Interviewer: We start with a 79-residue minibinder against a Rieske domain-containing protein from a Deltaproteobacteria bacterium.

Target: MSIWGSRRSASFTITGRSTSTSSAVGRRTAVPDPGPDAELRWVDVPIEIPAEGQVATFEVGDLALLLCNAAGTPYVLHDQCPHVRVSMAGALIRGTLLECPLHGGLMDVRDGSPQGMPIRRPGTCYAVRSEGDALQVAVPA

Starting design: PRREMERELRRVRPSLSPRDARRFEALMRNALRHGQSAARSPEDRDIFREIYRVARGFARELGVAELARPLFRRLERFL

Computed backbone of the complex, before any changes:
Amino acid sequence: MSIWGSRRSASFTITGRSTSTSSAVGRRTAVPDPGPDAELRWVDVPIEIPAEGQVATFEVGDLALLLCNAAGTPYVLHDQCPHVRVSMAGALIRGTLLECPLHGGLMDVRDGSPQGMPIRRPGTCYAVRSEGDALQVAVPA
Amino acid sequence: PRREMERELRRVRPSLSPRDARRFEALMRNALRHGQSAARSPEDRDIFREIYRVARGFARELGVAELARPLFRRLERFL
Repeated sequence: MSIWGSRRSASFTITGRSTSTSSAVGRRTAVPDPGPDAELRWVDVPIEIPAEGQVATFEVGDLALLLCNAAGTPYVLHDQCPHVRVSMAGALIRGTLLECPLHGGLMDVRDGSPQGMPIRRPGTCYAVRSEGDALQVAVPA
Repeated sequence: PRREMERELRRVRPSLSPRDARRFEALMRNALRHGQSAARSPEDRDIFREIYRVARGFARELGVAELARPLFRRLERFL
């Protein structure tokens, strides 16, 4: 067992972050952005991390989310293609690039940035952390 | 309806590469999801029609359009 993987408190990792246009904190995607004054809460991710290169969907309240395993690191995105309002369940990931199954648009799961047409707008990312043996995601309160 | 779709997807899967099957199945599941809301939501109907169009084109490209005909007939009631 690697030293990194065996120390949960020492390996506390936040991957992904609540995304927005870069000049405004946590703002300006098609998903309702909580804004800089909104409270965030950490909730347990209720599913297992999928195999590397795969995605799995889950929900927190009305928020549809996509858990991505990119090169061994979990990321959480809004489960909506930035091009068309469809679930990205079944998307393929190679390295950090997610390919939407509808039109093949590419996005970087680490920050939601567009990486290939027809995706031209960033996806929304949610911060993820390990808490004990649980994976948690930060969502609006 | 979802159970029957999954049965038909399993029937088509051996004719597709793992990569193509993954995409085709994602398209079919998305189509069903949006189709089931299409009567109540003009947006979901528009999205369904786009998914249906893309999935039909993909099935023709892959040479499985006839094999997948039962899947598409199930979806056509949402057009």

How does it sit?

Designer: Its second and third helices lie against target loops at Val84 to Gly90 and Pro101 to His103, reaching Leu92 and Glu99 on the strands. The structures are modeled, so every binding effect here is a prediction.

Interviewer: Would you be able to tell me whether p.Arg22Phe/p.Ala26Gly/p.Leu27Lys/p.Glu50Asp in the binder damages the interface?

Designer: Yes, predicted binding suffers badly, and no reliable pose emerges. Originally, Arg22, Ala26 and Leu27 rest on the target's Leu92, Pro101 and Leu102, respectively, while Glu50 hydrogen-bonds to its His103. Lysine puts charge at a greasy contact, glycine loosens helices and aspartate shortens the reach, so several causes are plausible.

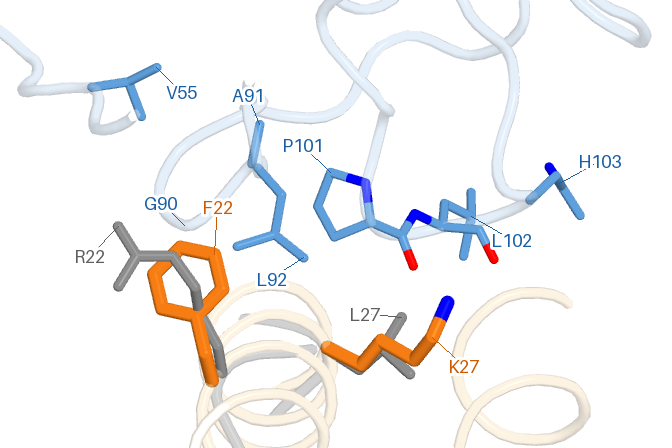
Binder swaps p.Arg22Phe/p.Leu27Lys on the earlier pose near target Leu92 and Leu102, with old side chains gray, new ones orange and target residues blue. Throughout, dashed lines are the polar contacts of just the one model drawn; some don't hold up in repeat predictions, and the text doesn't count them.

Interviewer: Gain, loss or no change from p.Arg23Leu/p.Arg33Leu/p.Asp44Trp/p.Val54Leu?

Designer: A large predicted loss, with the placement uncertain. Leucine cannot make Arg23's hydrogen bonds to the backbone of target Pro101 and Leu102, and tryptophan cannot replace Asp44's salt bridge to target Arg85. Arg33's faint contact with target Ser87 and Val54's packing on target Leu102 are also at stake.

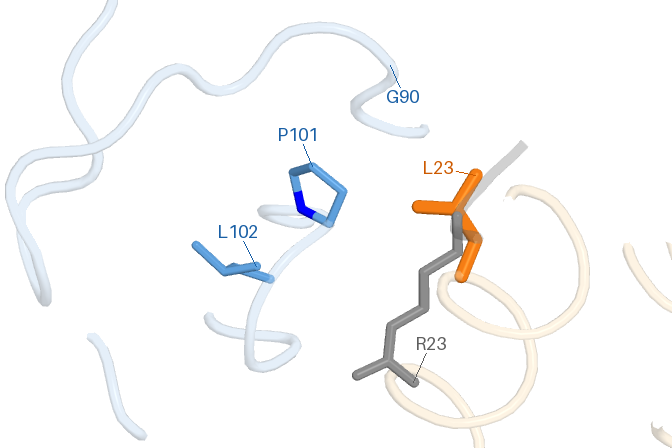
Binder swap p.Arg23Leu beside target Pro101 and Leu102.

Interviewer: Could p.Arg22Tyr/p.Arg23Met/p.Ile47Lys/p.Glu50Phe weaken the interaction?

Designer: Yes, it likely weakens it severely, leaving no dependable pose. The hydrogen-bonding side chains at 23 and 50 go, and 22 becomes aromatic. Ile47, which packs against target Val84 and Arg85, turns positive and might repel that arginine. The starting design remains our working design.

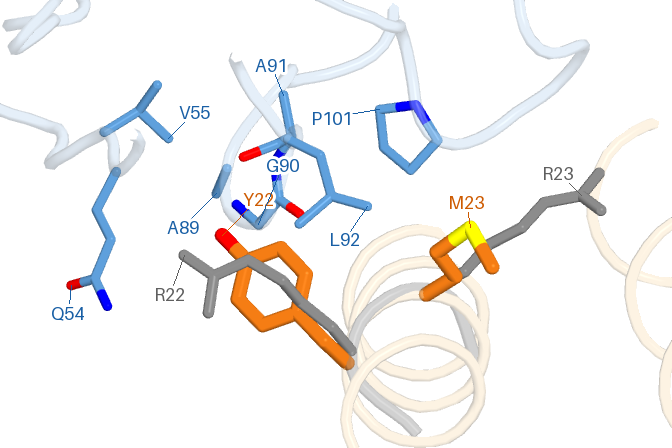
Binder swaps p.Arg22Tyr/p.Arg23Met on the earlier pose near target Leu92 and Pro101.

Interviewer: Verdict on p.Pro1Met/p.His34Phe?

Designer: Beneficial in the prediction, and both enter the working design. His34, on the second helix, hydrogen-bonds to the backbone of target Arg85. Phe34 gives up that bond but packs against both Arg85 and Val86, suggesting that a nonpolar ring suits this spot. Position 1 makes no steady contact either way, so Phe34 is the likelier contributor, though it isn't isolated.

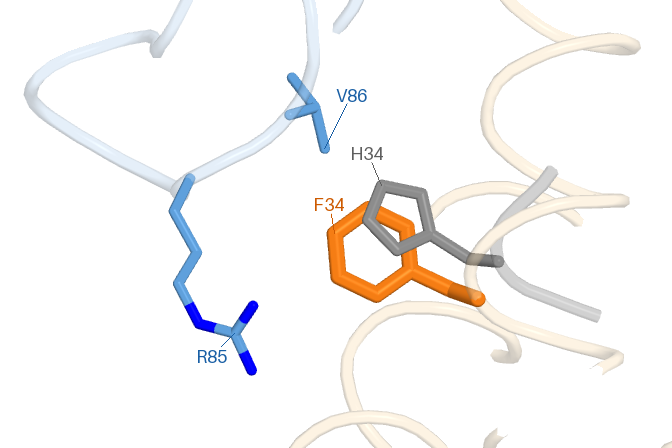
Binder swap p.His34Phe beside target Arg85 and Val86.

Interviewer: Can you tell me whether p.Arg22Asn/p.Val54Ile damages the interface?

Designer: Yes, binding likely suffers greatly. In the working design, Arg22 hydrogen-bonds to target Gln54 and lies against Gly90, whereas the shorter asparagine only grazes target Gly90 and Leu92. The binder's Ile54 adds target His103 to its Leu102 contact, but Ile51 loses target Val86. Lost reach and crowding could both matter.

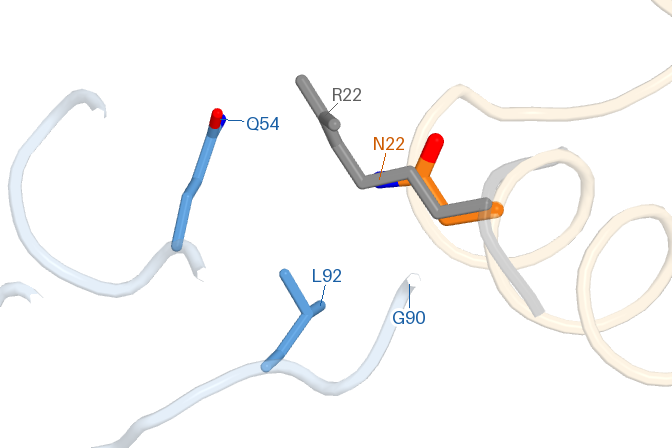
Binder swap p.Arg22Asn near target Gln54, Gly90 and Leu92.

Interviewer: Gain, loss or no change from p.Ile47Phe/p.Glu50Tyr?

Designer: A heavy predicted loss, without a trustworthy pose. Ile47 and Glu50 sit a turn apart on the third helix, meeting target Val84, Arg85 and His103. Two aromatic rings may overfill that space, and the carboxylate facing His103 disappears.

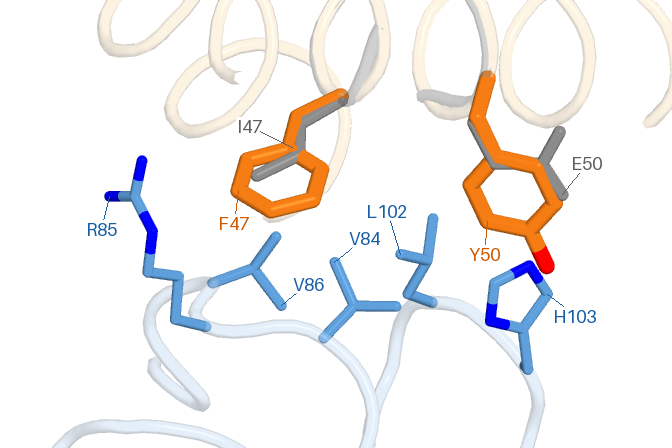
Binder swaps p.Ile47Phe/p.Glu50Tyr on the earlier pose near target Val84, Arg85 and His103.

Interviewer: Could p.Glu50Arg/p.Ile51Val weaken the interaction?

Designer: Yes, it should weaken it sharply, and the pose becomes uncertain. Arginine reverses the charge facing target His103 and cannot accept a hydrogen bond as glutamate can. Valine trims Ile51, which packs on target Val86 and Leu102. This pair alone cannot separate the effects.

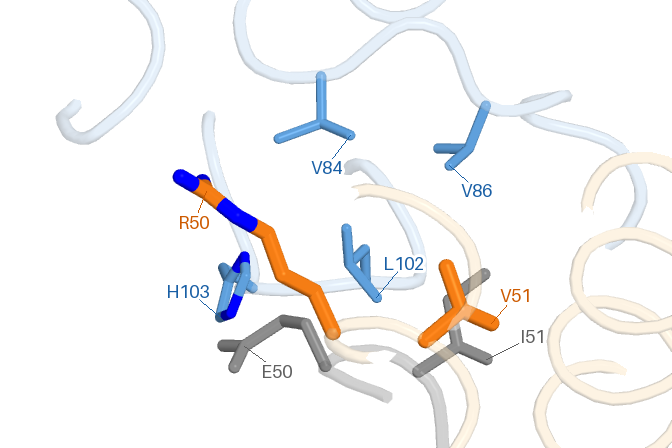
Binder swaps p.Glu50Arg/p.Ile51Val near target Val86, Leu102 and His103.

Interviewer: Verdict on p.Ile51Val alone?

Designer: Predicted to be beneficial, so it joins the working design. Val51 keeps target Leu102 and lets go of Val86, while the binder's Glu43 gains packing against target Arg85. Perhaps the smaller side chain lets the helix settle better. This also points to Arg50 as the problem in the previous design.

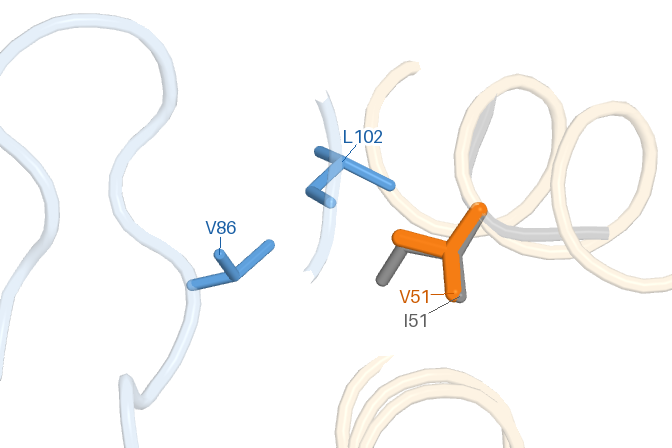
Binder swap p.Ile51Val near target Val86 and Leu102, with the old binder laid onto the new pose.

Interviewer: Would you be able to tell me whether p.Arg19Ile/p.Glu43Ile/p.Asp46Tyr/p.Val51Ala damages the interface?

Designer: Yes, modeled binding falls a long way. Ile19 still packs on target Leu92 and avoids the like charge of Arg94, but forfeits the salt bridge to Glu99. Ile43 loses the bridge to target Arg85, and Ile47 loses its packing there. Ala51 scarcely reaches target Leu102, and Tyr46 adds only a glancing contact with target Val84. Charge pairing and packing erode together.

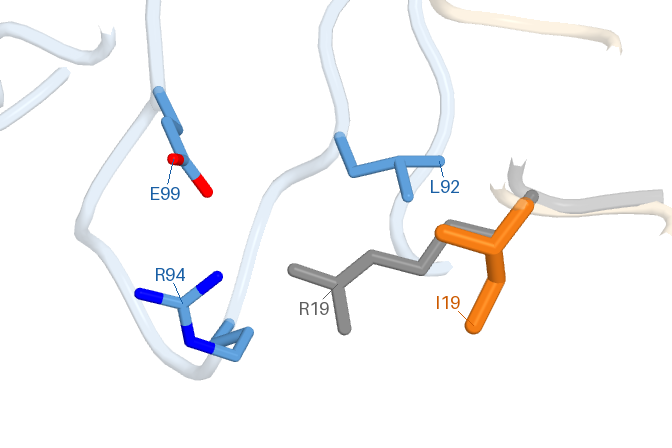
Binder swap p.Arg19Ile near target Leu92, Arg94 and Glu99.

Interviewer: Gain, loss or no change from p.Arg33Lys/p.Ile47Ala/p.Glu50Asn/p.Arg53Ile?

Designer: A large computed loss, with no convincing placement. Arg33 and Arg53 have little or no target contact, so I suspect the other swaps. Alanine removes most of the side chain covering target Val84 and Arg85, and asparagine offers target His103 a shorter, uncharged partner.

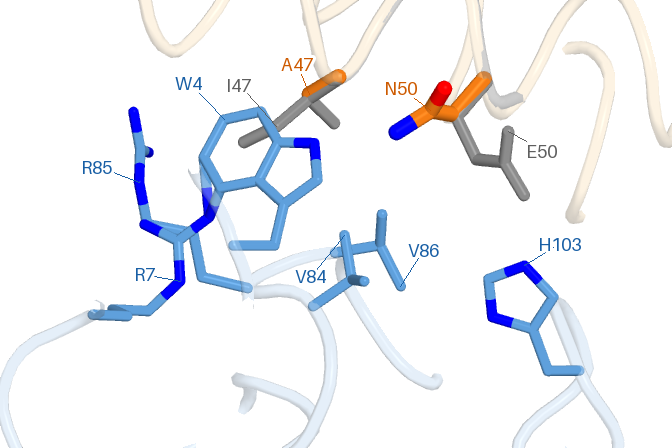
Binder swaps p.Ile47Ala/p.Glu50Asn on the earlier pose near target Val84, Arg85 and His103.

Interviewer: Could p.Phe24Leu weaken the interaction?

Designer: Unlikely; binding should stay similar. Position 24 is on the second helix, but neither side chain steadily touches the target, and both are hydrophobic. The working design keeps phenylalanine.

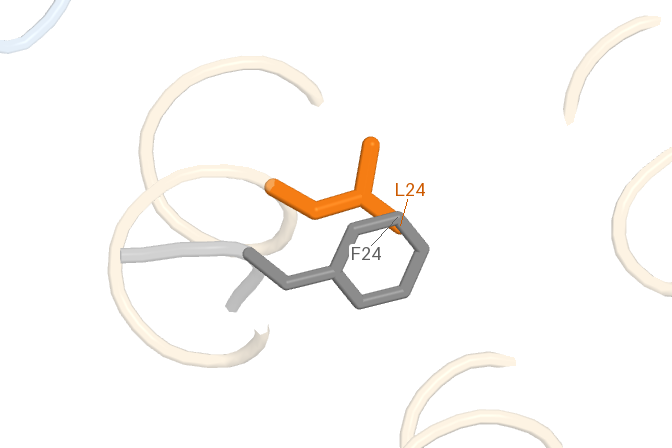
Binder swap p.Phe24Leu, with no target residue close enough to draw.

Interviewer: Verdict on p.Leu67Glu?

Designer: Neutral in the prediction, and not carried forward. This fourth-helix position makes no steady target contact with or without the charge. Elsewhere, Arg22 gains packing on target Gln54, to no evident benefit.

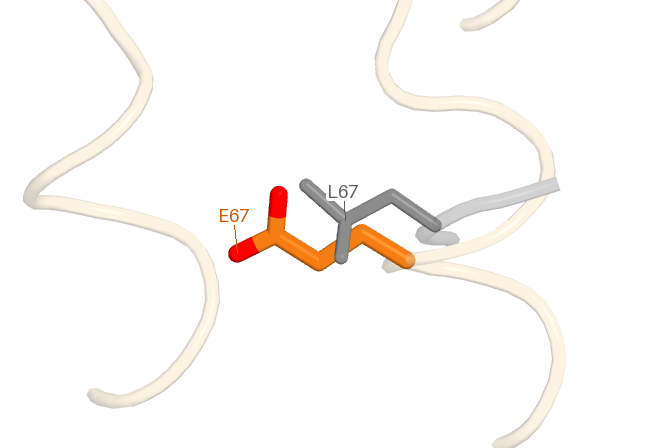
Binder swap p.Leu67Glu, with no target residue close enough to draw.

Interviewer: Can you tell me whether p.Ala26Phe/p.Asp46Lys/p.Ile47Val/p.Arg53Leu damages the interface?

Designer: Yes, binding likely suffers badly, and the pose is unresolved. Little Ala26 sits against target Pro101, where a phenyl ring may not fit. Valine also shortens Ile47 beside target Val84 and Arg85. Positions 46 and 53 have no steady contact to lose, though their charge changes could matter.

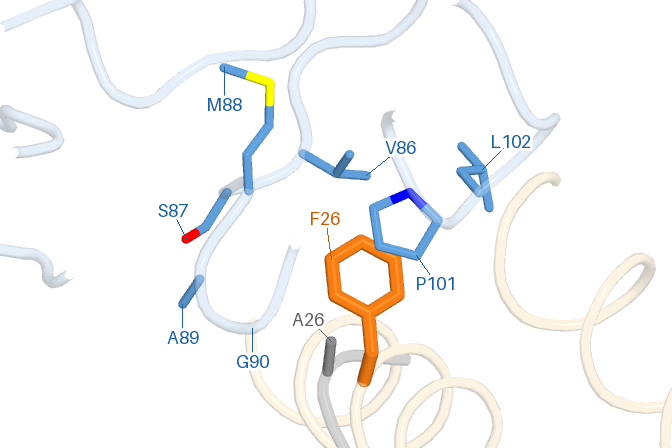
Binder swap p.Ala26Phe near target Ser87, Ala89 and Pro101.

Interviewer: Gain, loss or no change from p.Ala26His/p.Arg33Lys/p.Glu43Asp/p.Glu50His?

Designer: A steep predicted loss, with no reliable pose. A ring again replaces alanine beside target Pro101, Asp43 has less reach toward target Arg85, and target His103 loses its glutamate partner. Lys33 is a mild change at a marginal contact, but no single swap can be blamed.

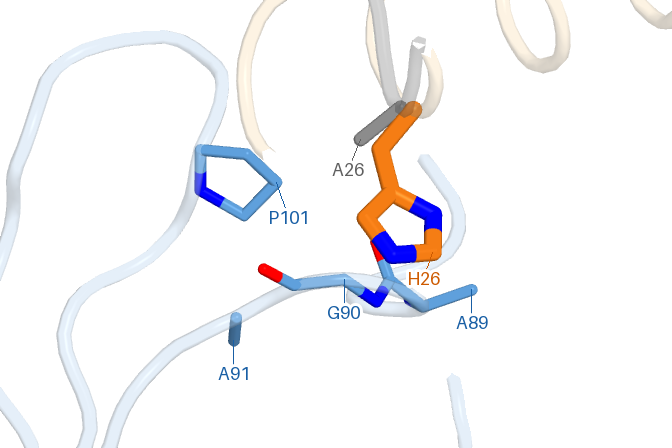
Binder swap p.Ala26His on the earlier pose near target Ala89, Gly90 and Pro101.

Interviewer: Could p.Met28Phe weaken the interaction?

Designer: Unlikely; predicted binding stays about level. Neither side chain at this second-helix position steadily contacts the target. Glu43 loses its packing on target Arg85 at no apparent cost, and the working design keeps methionine.

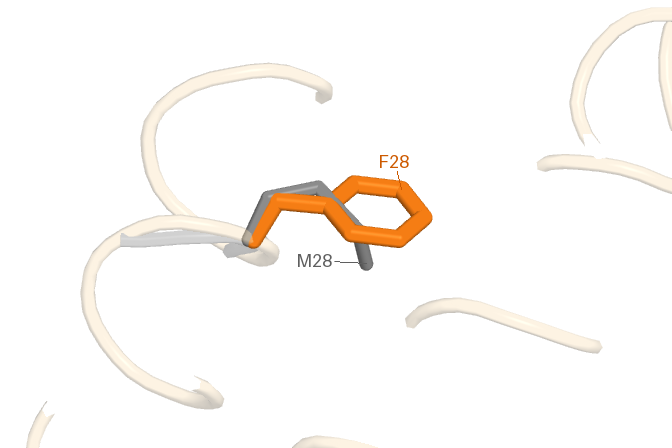
Binder swap p.Met28Phe, with no target residue close enough to draw.

Interviewer: Verdict on p.Phe24Leu/p.Ala26Asn/p.Arg33Lys/p.Ala65Ser?

Designer: Beneficial as modeled, and all four enter the working design. Asn26 keeps alanine's packing on target Pro101 and adds hydrogen bonds to the backbone of Ser87 and Ala89. A compact amide suits a loop with available backbone groups. Leu24, neutral alone, and Ser65, in a binder loop, make no steady contact, while Lys33 drops the faint one with target Ser87. Asn26 is my inferred explanation, though it isn't isolated.

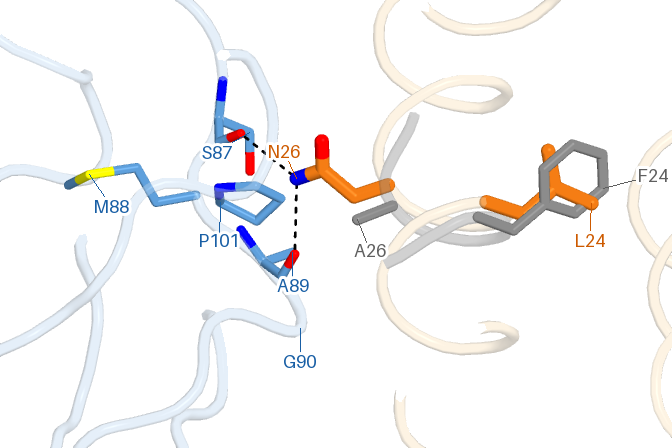
Binder swaps p.Phe24Leu/p.Ala26Asn, with target Ser87, Ala89 and Pro101.

Interviewer: Would you be able to tell me whether p.Asn26His damages the interface?

Designer: Yes, predicted binding suffers greatly, and this swap alone leaves the pose uncertain. Histidine can hydrogen-bond, but its ring probably cannot fit beside target Pro101 while meeting Ser87 and Ala89 as asparagine does. That agrees with the earlier designs carrying rings here.

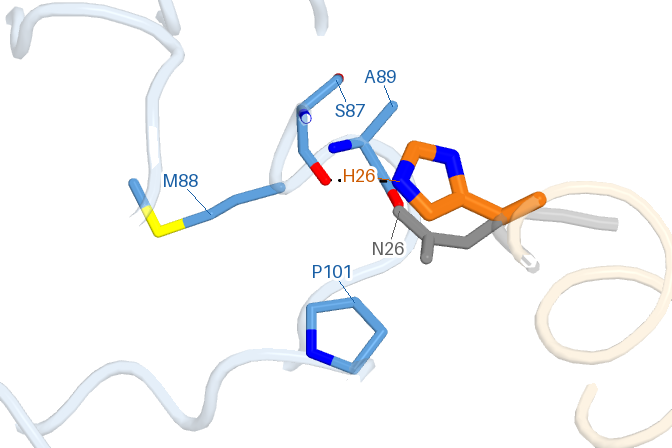
Binder swap p.Asn26His near target Ser87, Ala89 and Pro101.

Interviewer: Gain, loss or no change from p.Asn30Val/p.Asp44Glu?

Designer: A large predicted loss, with no dependable placement. Asn30 packs on target Val86 and Ser87 and hydrogen-bonds to the Ser87 backbone, which valine's side chain cannot do. Glu44 keeps its charge, but the extra length may upset the bridge to target Arg85. Either could be responsible.

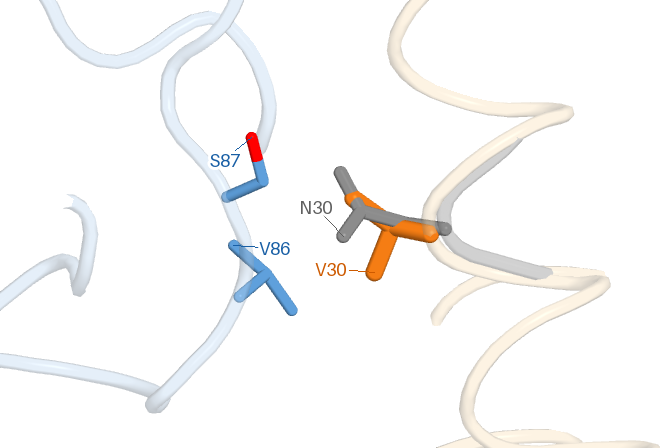
Binder swap p.Asn30Val on the earlier pose near target Val86 and Ser87.

Interviewer: Which design comes out best?

Designer: The one carrying p.Pro1Met/p.Phe24Leu/p.Ala26Asn/p.Arg33Lys/p.His34Phe/p.Ile51Val/p.Ala65Ser. It is predicted to bind far better than the start, with a confidently modeled interface.

Final design: MRREMERELRRVRPSLSPRDARRLENLMRNALKFGQSAARSPEDRDIFREVYRVARGFARELGVSELARPLFRRLERFL

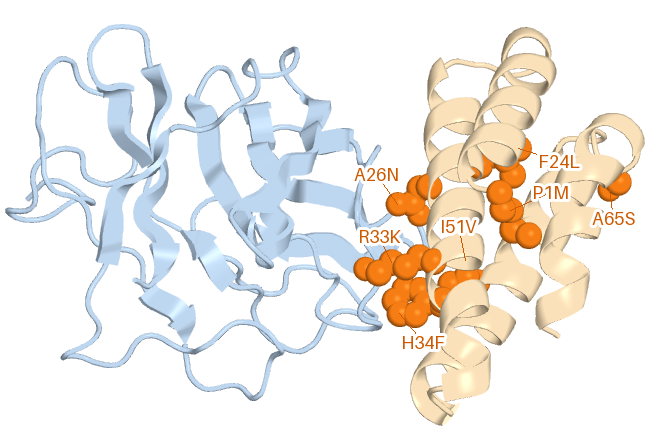
The final complex, with the target pale blue, the binder pale orange and side chains that differ from the start as orange spheres.

Interviewer: What does this target want from a binder?

Designer: The predictions favor polar side chains that reach its loop backbone: Arg23 for target Pro101 and Leu102, Asn26 for Ser87 and Ala89, and Asn30 for Ser87. They favor charge pairing too, with Arg19 facing target Glu99, and Glu43 and Asp44 facing target Arg85. Glu50 hydrogen-bonds to target His103, and every design replacing it fares far worse, though always alongside other swaps.

For packing, they favor Leu27, Val51 and Val54 around target Leu102, Ile47 on target Val84 and Arg85, Phe34 on target Arg85 and Val86, and a long Arg22 over target Gly90 and Leu92.

They argue against rings at 26, most directly histidine, and against positive charge at 50. With less certainty, since those swaps come in groups, they also discourage resizing Ile47, shrinking 51 to alanine, or stripping away the salt bridges and backbone hydrogen bonds of the residues above.